Side-chain replacements in a minibinder for a Uma2 family endonuclease

Target, a Uma2 family endonuclease from Cyanophyceae, or possibly one domain of it: MNLAPDFVIEIRSKNDSLAKLKAKMEEYISNGVQLGWLIDSKNQQAFVYRRDGSITQYPATAILSGEDVVPGFNLLLTKLL

Starting binder, 80 residues: MKKTKLIEAFPDEDDDGGTYKIEYEDPNGKPLVFIVDKDMDKDTIADLVKQAYGKDAERVEVEKDEDKDKLLIWVEYDDQ

A model of the two together, with the target as the first chain:
Amino acid sequence: MNLAPDFVIEIRSKNDSLAKLKAKMEEYISNGVQLGWLIDSKNQQAFVYRRDGSITQYPATAILSGEDVVPGFNLLLTKLL
Amino acid sequence: MKKTKLIEAFPDEDDDGGTYKIEYEDPNGKPLVFIVDKDMDKDTIADLVKQAYGKDAERVEVEKDEDKDKLLIWVEYDDQ
């Protein structure tokens, strides 16, 4: 990929470590991704990474918003977790 | 005018197996990436893509091609 996408969702597979995926998300942000979601199905949680460097952790009951990056996109985590 | 777009998603090279990487642009040209578990239900994947594609996507269908290790994703959308 020659350009960073605006938005990324990473849904953790059984074989991936959380630490590896967190590092992957930080690299996406440093390359210009505006909003990234890391969905940790193994530990029933999610992390939202934003271009400003903030990281917010959410429980499996949360609704994740696409914010101004993917307007109107709202993900109810219970549909995945 | 209604159109159908085919997206082929392959395993993500950065993972140790177990995921497909879906790369596409929404109708406004916004590049999106969804990295999904290979075991995720195909109807759940279709719903995610449809919801992120927005109101212009009338229908999304997903098929898993396990023999070729890829996803086939058809997006029916209005180009007008």
């Amino acid at each position: 990929m020659n350009l960073a996408p605006d938005f990324v969702i990473e849904i953790r597979s059984k074989n991936d470590s959380l630490a590896k995926l967190k590092a992957k998300m930080e690299e996406y942000i440093s390359n210009g991704v505006q909003l990234g979601w890391l969905i940790d199905s193994k530990n029933q949680q999610a992390f939202v990474y934003r271009r400003d460097g903030s990281i917010t952790q959410y429980p499996a009951t949360a609704i994740l918003s696409g914010e101004d990056v993917v307007p109107g996109f709202n993900l109810l985590l219970t549909k995945l977790l | 005018m209604k159109k159908t777009k085919l997206i082929e998603a392959f395993p993500d090279e950065d993972d140790d197996g177990g995921t497909y990487k879906i790369e596409y642009e929404d109708p406004n040209g916004k590049p999106l990436v969804f990295i999904v578990d290979k075991d995720m239900d195909k109807d759940t994947i279709a719903d995610l893509v449809k919801q992120a594609y927005g109101k212009d996507a009338e229908r999304v269908e997903v098929e898993k091609d396990e023999d070729k290790d890829k996803l086939l994703i058809w997006v029916e959308y209005d180009d007008q």

The binder's third strand pairs with the target's backbone along target residues D6 to I11. On one side, the binder's first helix meets target F73 and L75. On the other, an acidic binder loop faces target K20 and K24. All structures and binding changes here are computed predictions, not measurements.

Target residues are always introduced by the word "target"; all others are the binder's. Each step is made on the best design so far and compared with it, and replacements are dropped unless the answer keeps them.

Step 1. Q: What does D12Y+D47Y do? Loop residue D12 forms a salt bridge with target K24 near target E10, while D47, in the helix, has no steady partner. A: It is predicted to be harmful. Y12 hydrogen-bonds to target Y28 and Y47 rests on target L75 and K79, but these gains apparently cannot repay the lost salt bridge and neighboring loop contacts.

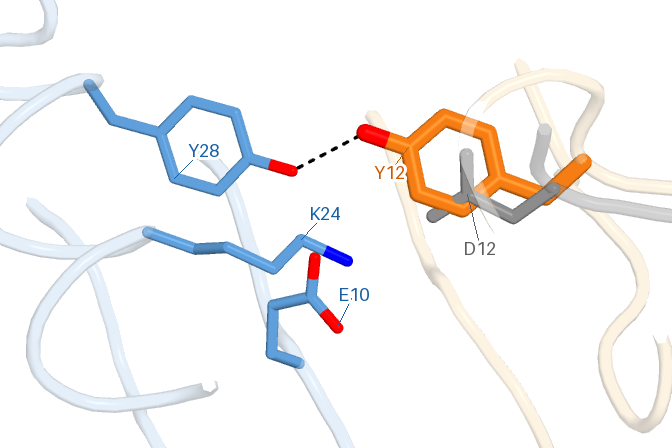
D12Y near target E10, K24 and Y28, with the old side chain gray, the new one orange and target residues blue. Each close-up shows one of several predicted models, with close polar atoms joined by dashes; the description keeps to bonds found in a majority of the models.

Step 2. Q: How does E23I+F34Y fare? E23, on the second strand, has no steady contact, while F34, on the pairing strand, lies against target F7, I9 and F73. A: The pair is predicted to be very harmful, leaving no reliable binding pose. Tyrosine's hydroxyl may suit that nonpolar patch poorly, though E23I could contribute.

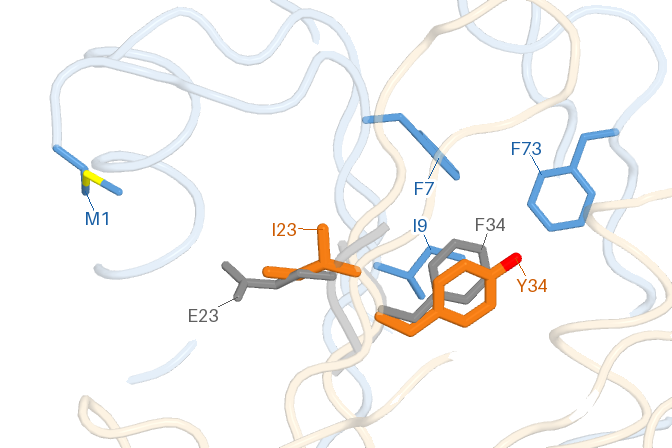
E23I+F34Y with target M1, F7, I9 and F73.

Step 3. Q: What about D14Y+L32A? Loop residue D14 contacts target K20 and K24, and strand residue L32 covers target F7. A: A strongly harmful effect is predicted. Y14 still meets both lysines, but A32 only grazes target P5 and F7, and D15 and D16 lose their salt bridges. Thinner packing and weaker charge pairing may both matter.

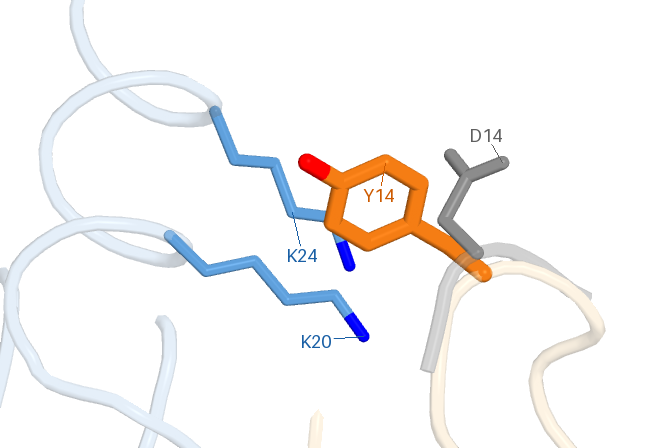
D14Y beside target K20 and K24.

Step 4. Q: What follows from D12S+M40W? D12 pairs with target K24, and M40, in the loop after the pairing strand, touches target I11. A: This is predicted to be very harmful. The binder cannot be placed with confidence, so lost charge and crowding by tryptophan remain guesses.

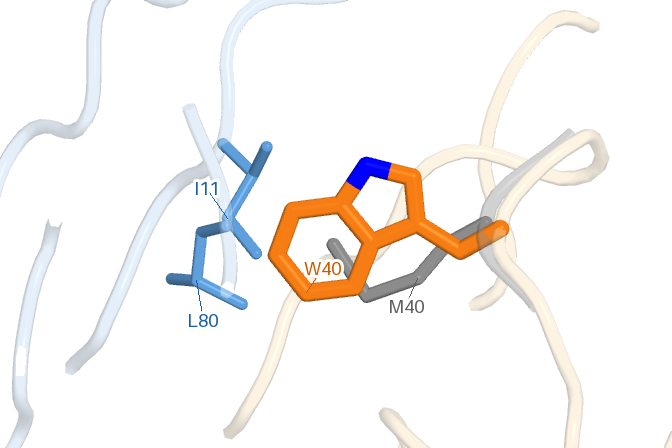
M40W with target I11 and L80.

Step 5. Q: Does D16N+D47E matter? Binder D16 pairs with target K20 near the like-charged target D16, and D47 lacks a steady contact. A: It is predicted to be severely harmful. N16 has no lasting partner, D14 loses contacts too, and E47 merely brushes target K79. The loop's charge probably helps hold it in place.

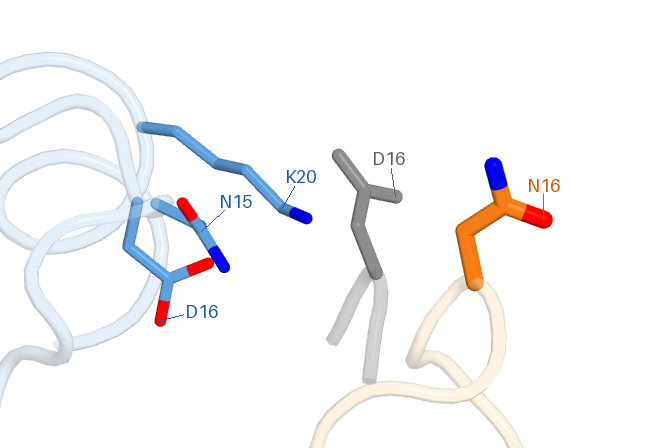
Binder D16N with target N15, D16 and K20.

Step 6. Q: What does D39W+L48F bring? Loop residue D39 grazes target K14, and helix residue L48 sits against target L75. A: The predicted effect is very harmful. W39 finds no steady partner, F48 meets target F7, V70 and F73 instead, and D14 loses its hold. The larger ring may change how the binder sits.

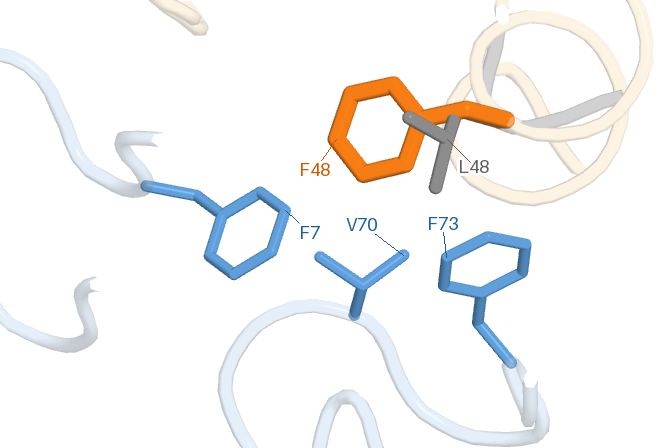
L48F with target F7, V70 and F73, the old binder laid onto the new pose.

Step 7. Q: How about I35K+M40L? I35 makes backbone hydrogen bonds with target I9 and I11 and leans on target E10; M40 touches target I11. A: These are predicted to be very harmful together. K35 adds a salt bridge to target E10 and a hydrogen bond to target Y28, but approaches the positive target K24. Repulsion there, lost acidic-loop contacts or L40's faint contact with target I11 could be responsible.

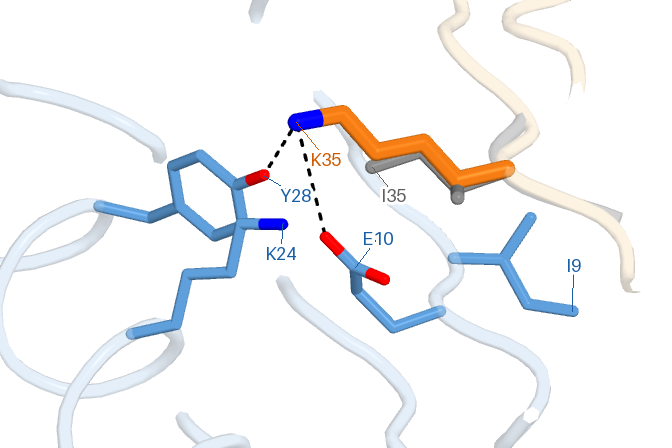
I35K among target I9, E10, K24 and Y28.

Step 8. Q: What happens with K30I+L48R? K30, early in the pairing strand, contacts target D6 and V69, and L48 meets target L75. A: The change is predicted to be very harmful, and no dependable pose emerges. Putting charged arginine against a nonpolar surface is a plausible cause.

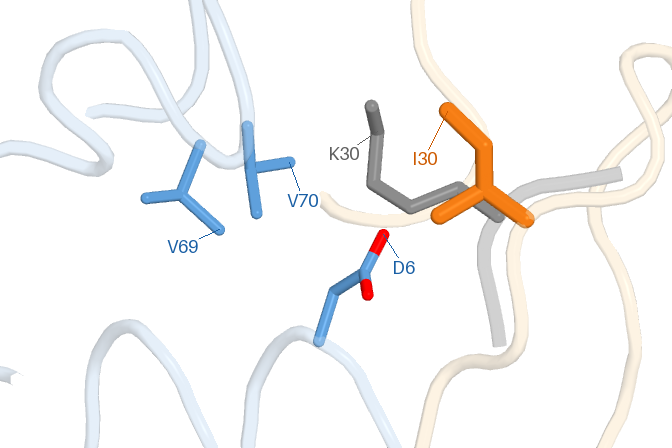
K30I with target D6, V69 and V70, the variant laid onto the earlier design's pose.

Step 9. Q: And K30L+L48V, at the same contacts with target D6, V69 and L75? A: This too is predicted to be very harmful, with the binder's placement uncertain. Valine may be too short to reach target L75, but its effect cannot be separated from that of K30L.

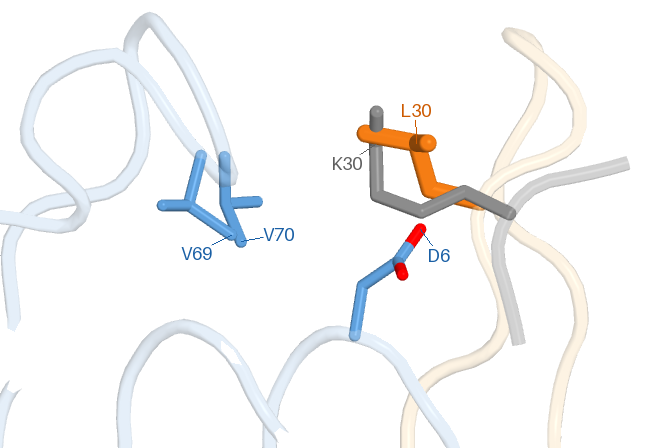
K30L near target D6, V69 and V70.

Step 10. Q: What does V36Q+T44S do? Strand residue V36 lies on target I11, and helix residue T44 brushes target K79 and L80. A: It is predicted to be strongly harmful. No trustworthy pose remains, perhaps because both replacements make the binding face more polar.

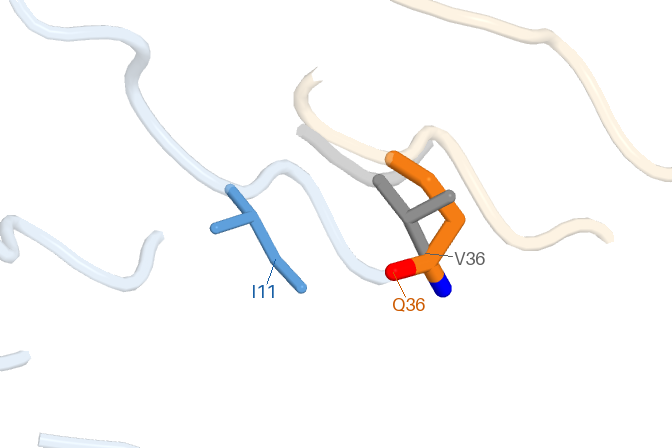
V36Q beside target I11.

Step 11. Q: How does G18H+E23L fare? Loop residue G18 skims target S13, and E23 has no steady contact. A: A very harmful result is predicted, without a reliable pose. The original contacts do not explain it.

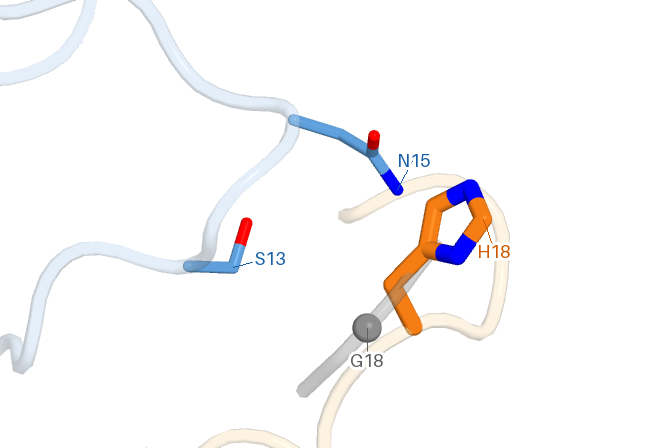
G18H with target S13 and N15.

Step 12. Q: What about P31R+I35V, both on the pairing strand? P31 rests on target P5 and D6, and I35 on target E10. A: The pair is predicted to be helpful and is kept. R31 reaches target L3 and hydrogen-bonds to the backbone of target A4, while its own backbone gains a bond to target F7. V35 preserves the contacts of I35. Unlike proline, arginine has a backbone NH to donate, which may extend the strand pairing, though neither replacement is tested alone.

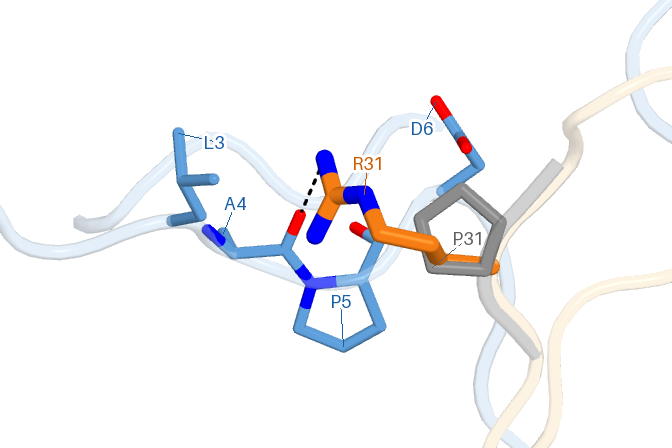
P31R with target L3, A4, P5 and D6.

Step 13. Q: What follows from K30I+F34I? K30 now touches target D6 and bonds to the backbone of target V69, while F34 covers target F7 and I9. A: This is predicted to be helpful, and both are carried forward. I30 settles against target V70 and I34 against target I9. Branched, nonpolar isoleucine probably suits both the strand and these partners. K30I was also in step 8, which casts suspicion on L48R there, although the surrounding design differs.

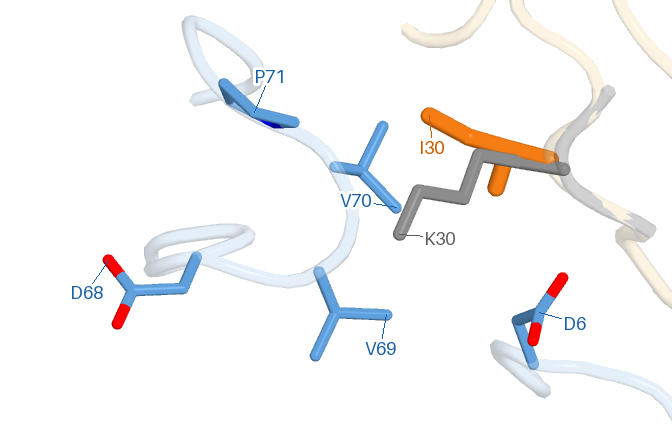
K30I among target D6, D68, V69, V70 and P71.

Step 14. Q: Does L32P+A52I matter? L32 lies on target F7, and helix residue A52 on target F73. A: It is predicted to be harmful. I52 adds contact with target F7, but P32 hardly reaches that residue and R31 loses its backbone bond to it. Proline likely distorts the pairing strand.

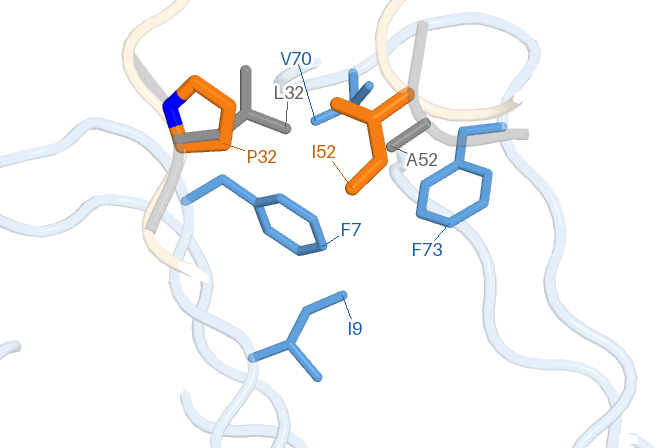
L32P+A52I with target F7, I9, V70 and F73.

Step 15. Q: What does R31L+V36L bring? R31 contacts target A4, P5 and D6, now with a salt bridge to the last, while V36 just grazes target I11. A: The pair is predicted to be harmless, leaving things about level, and is not kept. L31 retains the backbone bonds to target D6 and F7 and touches target L3 and P5, while L36 meets target I11. The backbone at position 31 may matter more than its charge, unless L36 offsets a loss.

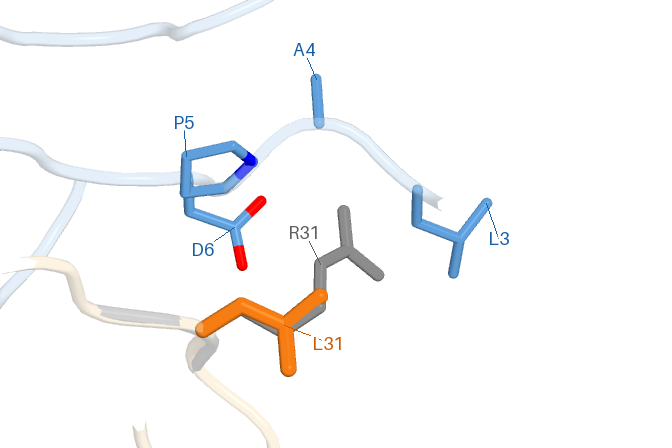
R31L with target L3, A4, P5 and D6.

Step 16. Q: How about V33F+L48F? Mid-strand V33 sits against target P5 and V8, and L48 against target L75. A: The predicted effect is very harmful. F33 retains those contacts and F48 spreads over target I9, I11, L75 and L80, but I30 leaves target V70 and D14 stops resting on target K24. The rings may prop the surfaces apart.

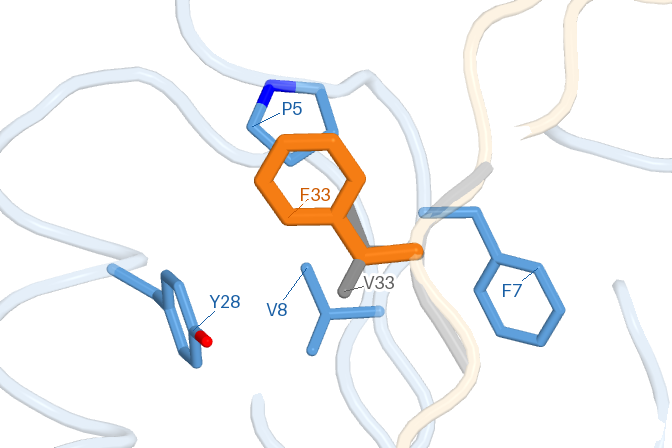
V33F near target P5, F7, V8 and Y28.

Step 17. Q: What happens with D14W+D37W? D14 now forms a salt bridge with target K24, and D37, at the strand's end, touches target S13 and bonds to the backbone of target K14. A: This is predicted to be harmful. W14 lies along target K20 and K24, and W37 along target I11, R12 and S13. The added packing seems a poor trade for the polar bonds.

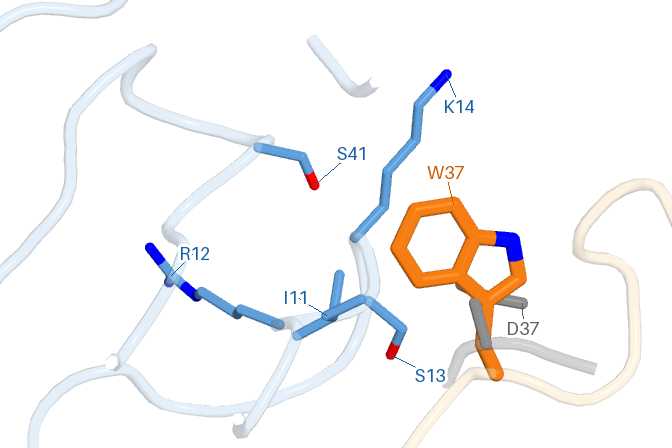
D37W with target I11, R12, S13 and K14.

Step 18. Q: What does G29P+I30V do? At the strand's start, G29 brushes target D6 and I30 meets target V70. A: It is predicted to be severely harmful. The binder shifts, V30 contacts target D6 instead, and D12 loses its salt bridge. Proline's rigidity or valine's shorter reach could explain the movement.

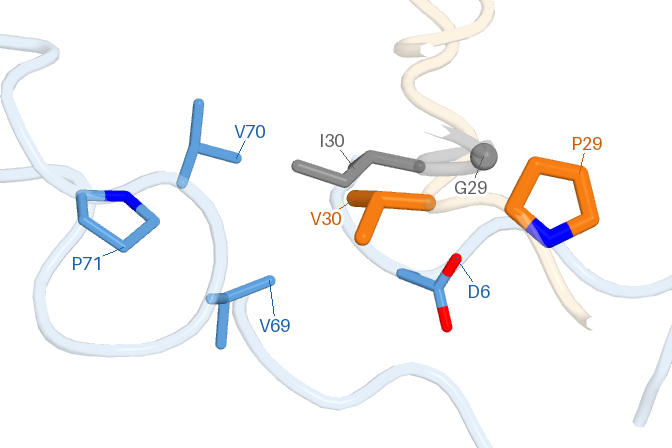
G29P+I30V with target D6, V69, V70 and P71.

Step 19. Q: How does D12N+V33L fare? D12 pairs with target K24, and V33 fits against target P5 and V8. A: A very harmful effect is predicted. The pose moves, N12 has no steady partner, and L33 keeps its backbone bonds but loses target V8. Lost charge and altered shape may both contribute.

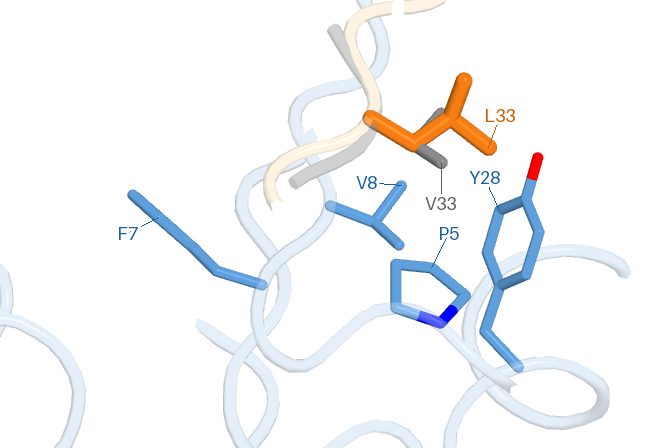
V33L near target P5, F7, V8 and Y28.

The best design overall carries K30I+P31R+F34I+I35V and is predicted to bind far better than the start, with a confidently modelled interface.

Its sequence is: MKKTKLIEAFPDEDDDGGTYKIEYEDPNGIRLVIVVDKDMDKDTIADLVKQAYGKDAERVEVEKDEDKDKLLIWVEYDDQ

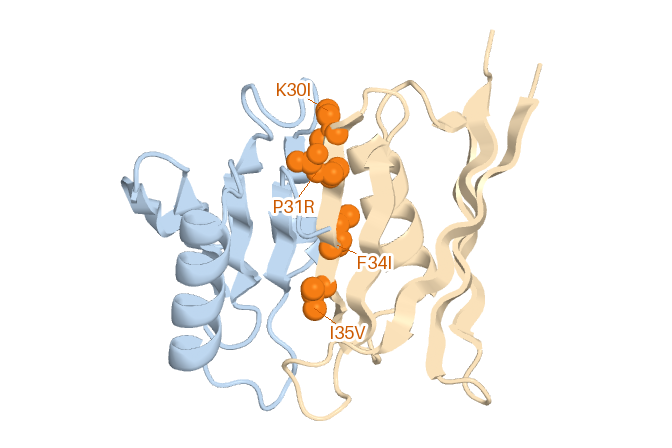
The whole final complex, with the target pale blue, the binder pale orange and side chains that differ from the start as orange spheres.

Because every replacement came paired with another, preferences at single positions are inferences. The predictions favor a binder strand that pairs with target D6 to I11 and carries moderately sized nonpolar side chains: isoleucine at 30 and 34, leucine at 32 and valine at 33 and 35. Position 31 appears to want a free backbone NH, which arginine or leucine supplies.

Around that strand, they favor M40 against target I11, L48 against target L75, and Q51 and A52 against target F73. Aspartates at 12 and 14 suit target K24, and D37 holds the backbone of target K14. They argue against proline in the pairing strand, aromatic bulk at 33 or 48, a charged or shorter residue at 48, and neutralizing the acidic loop, even when new contacts appear in exchange.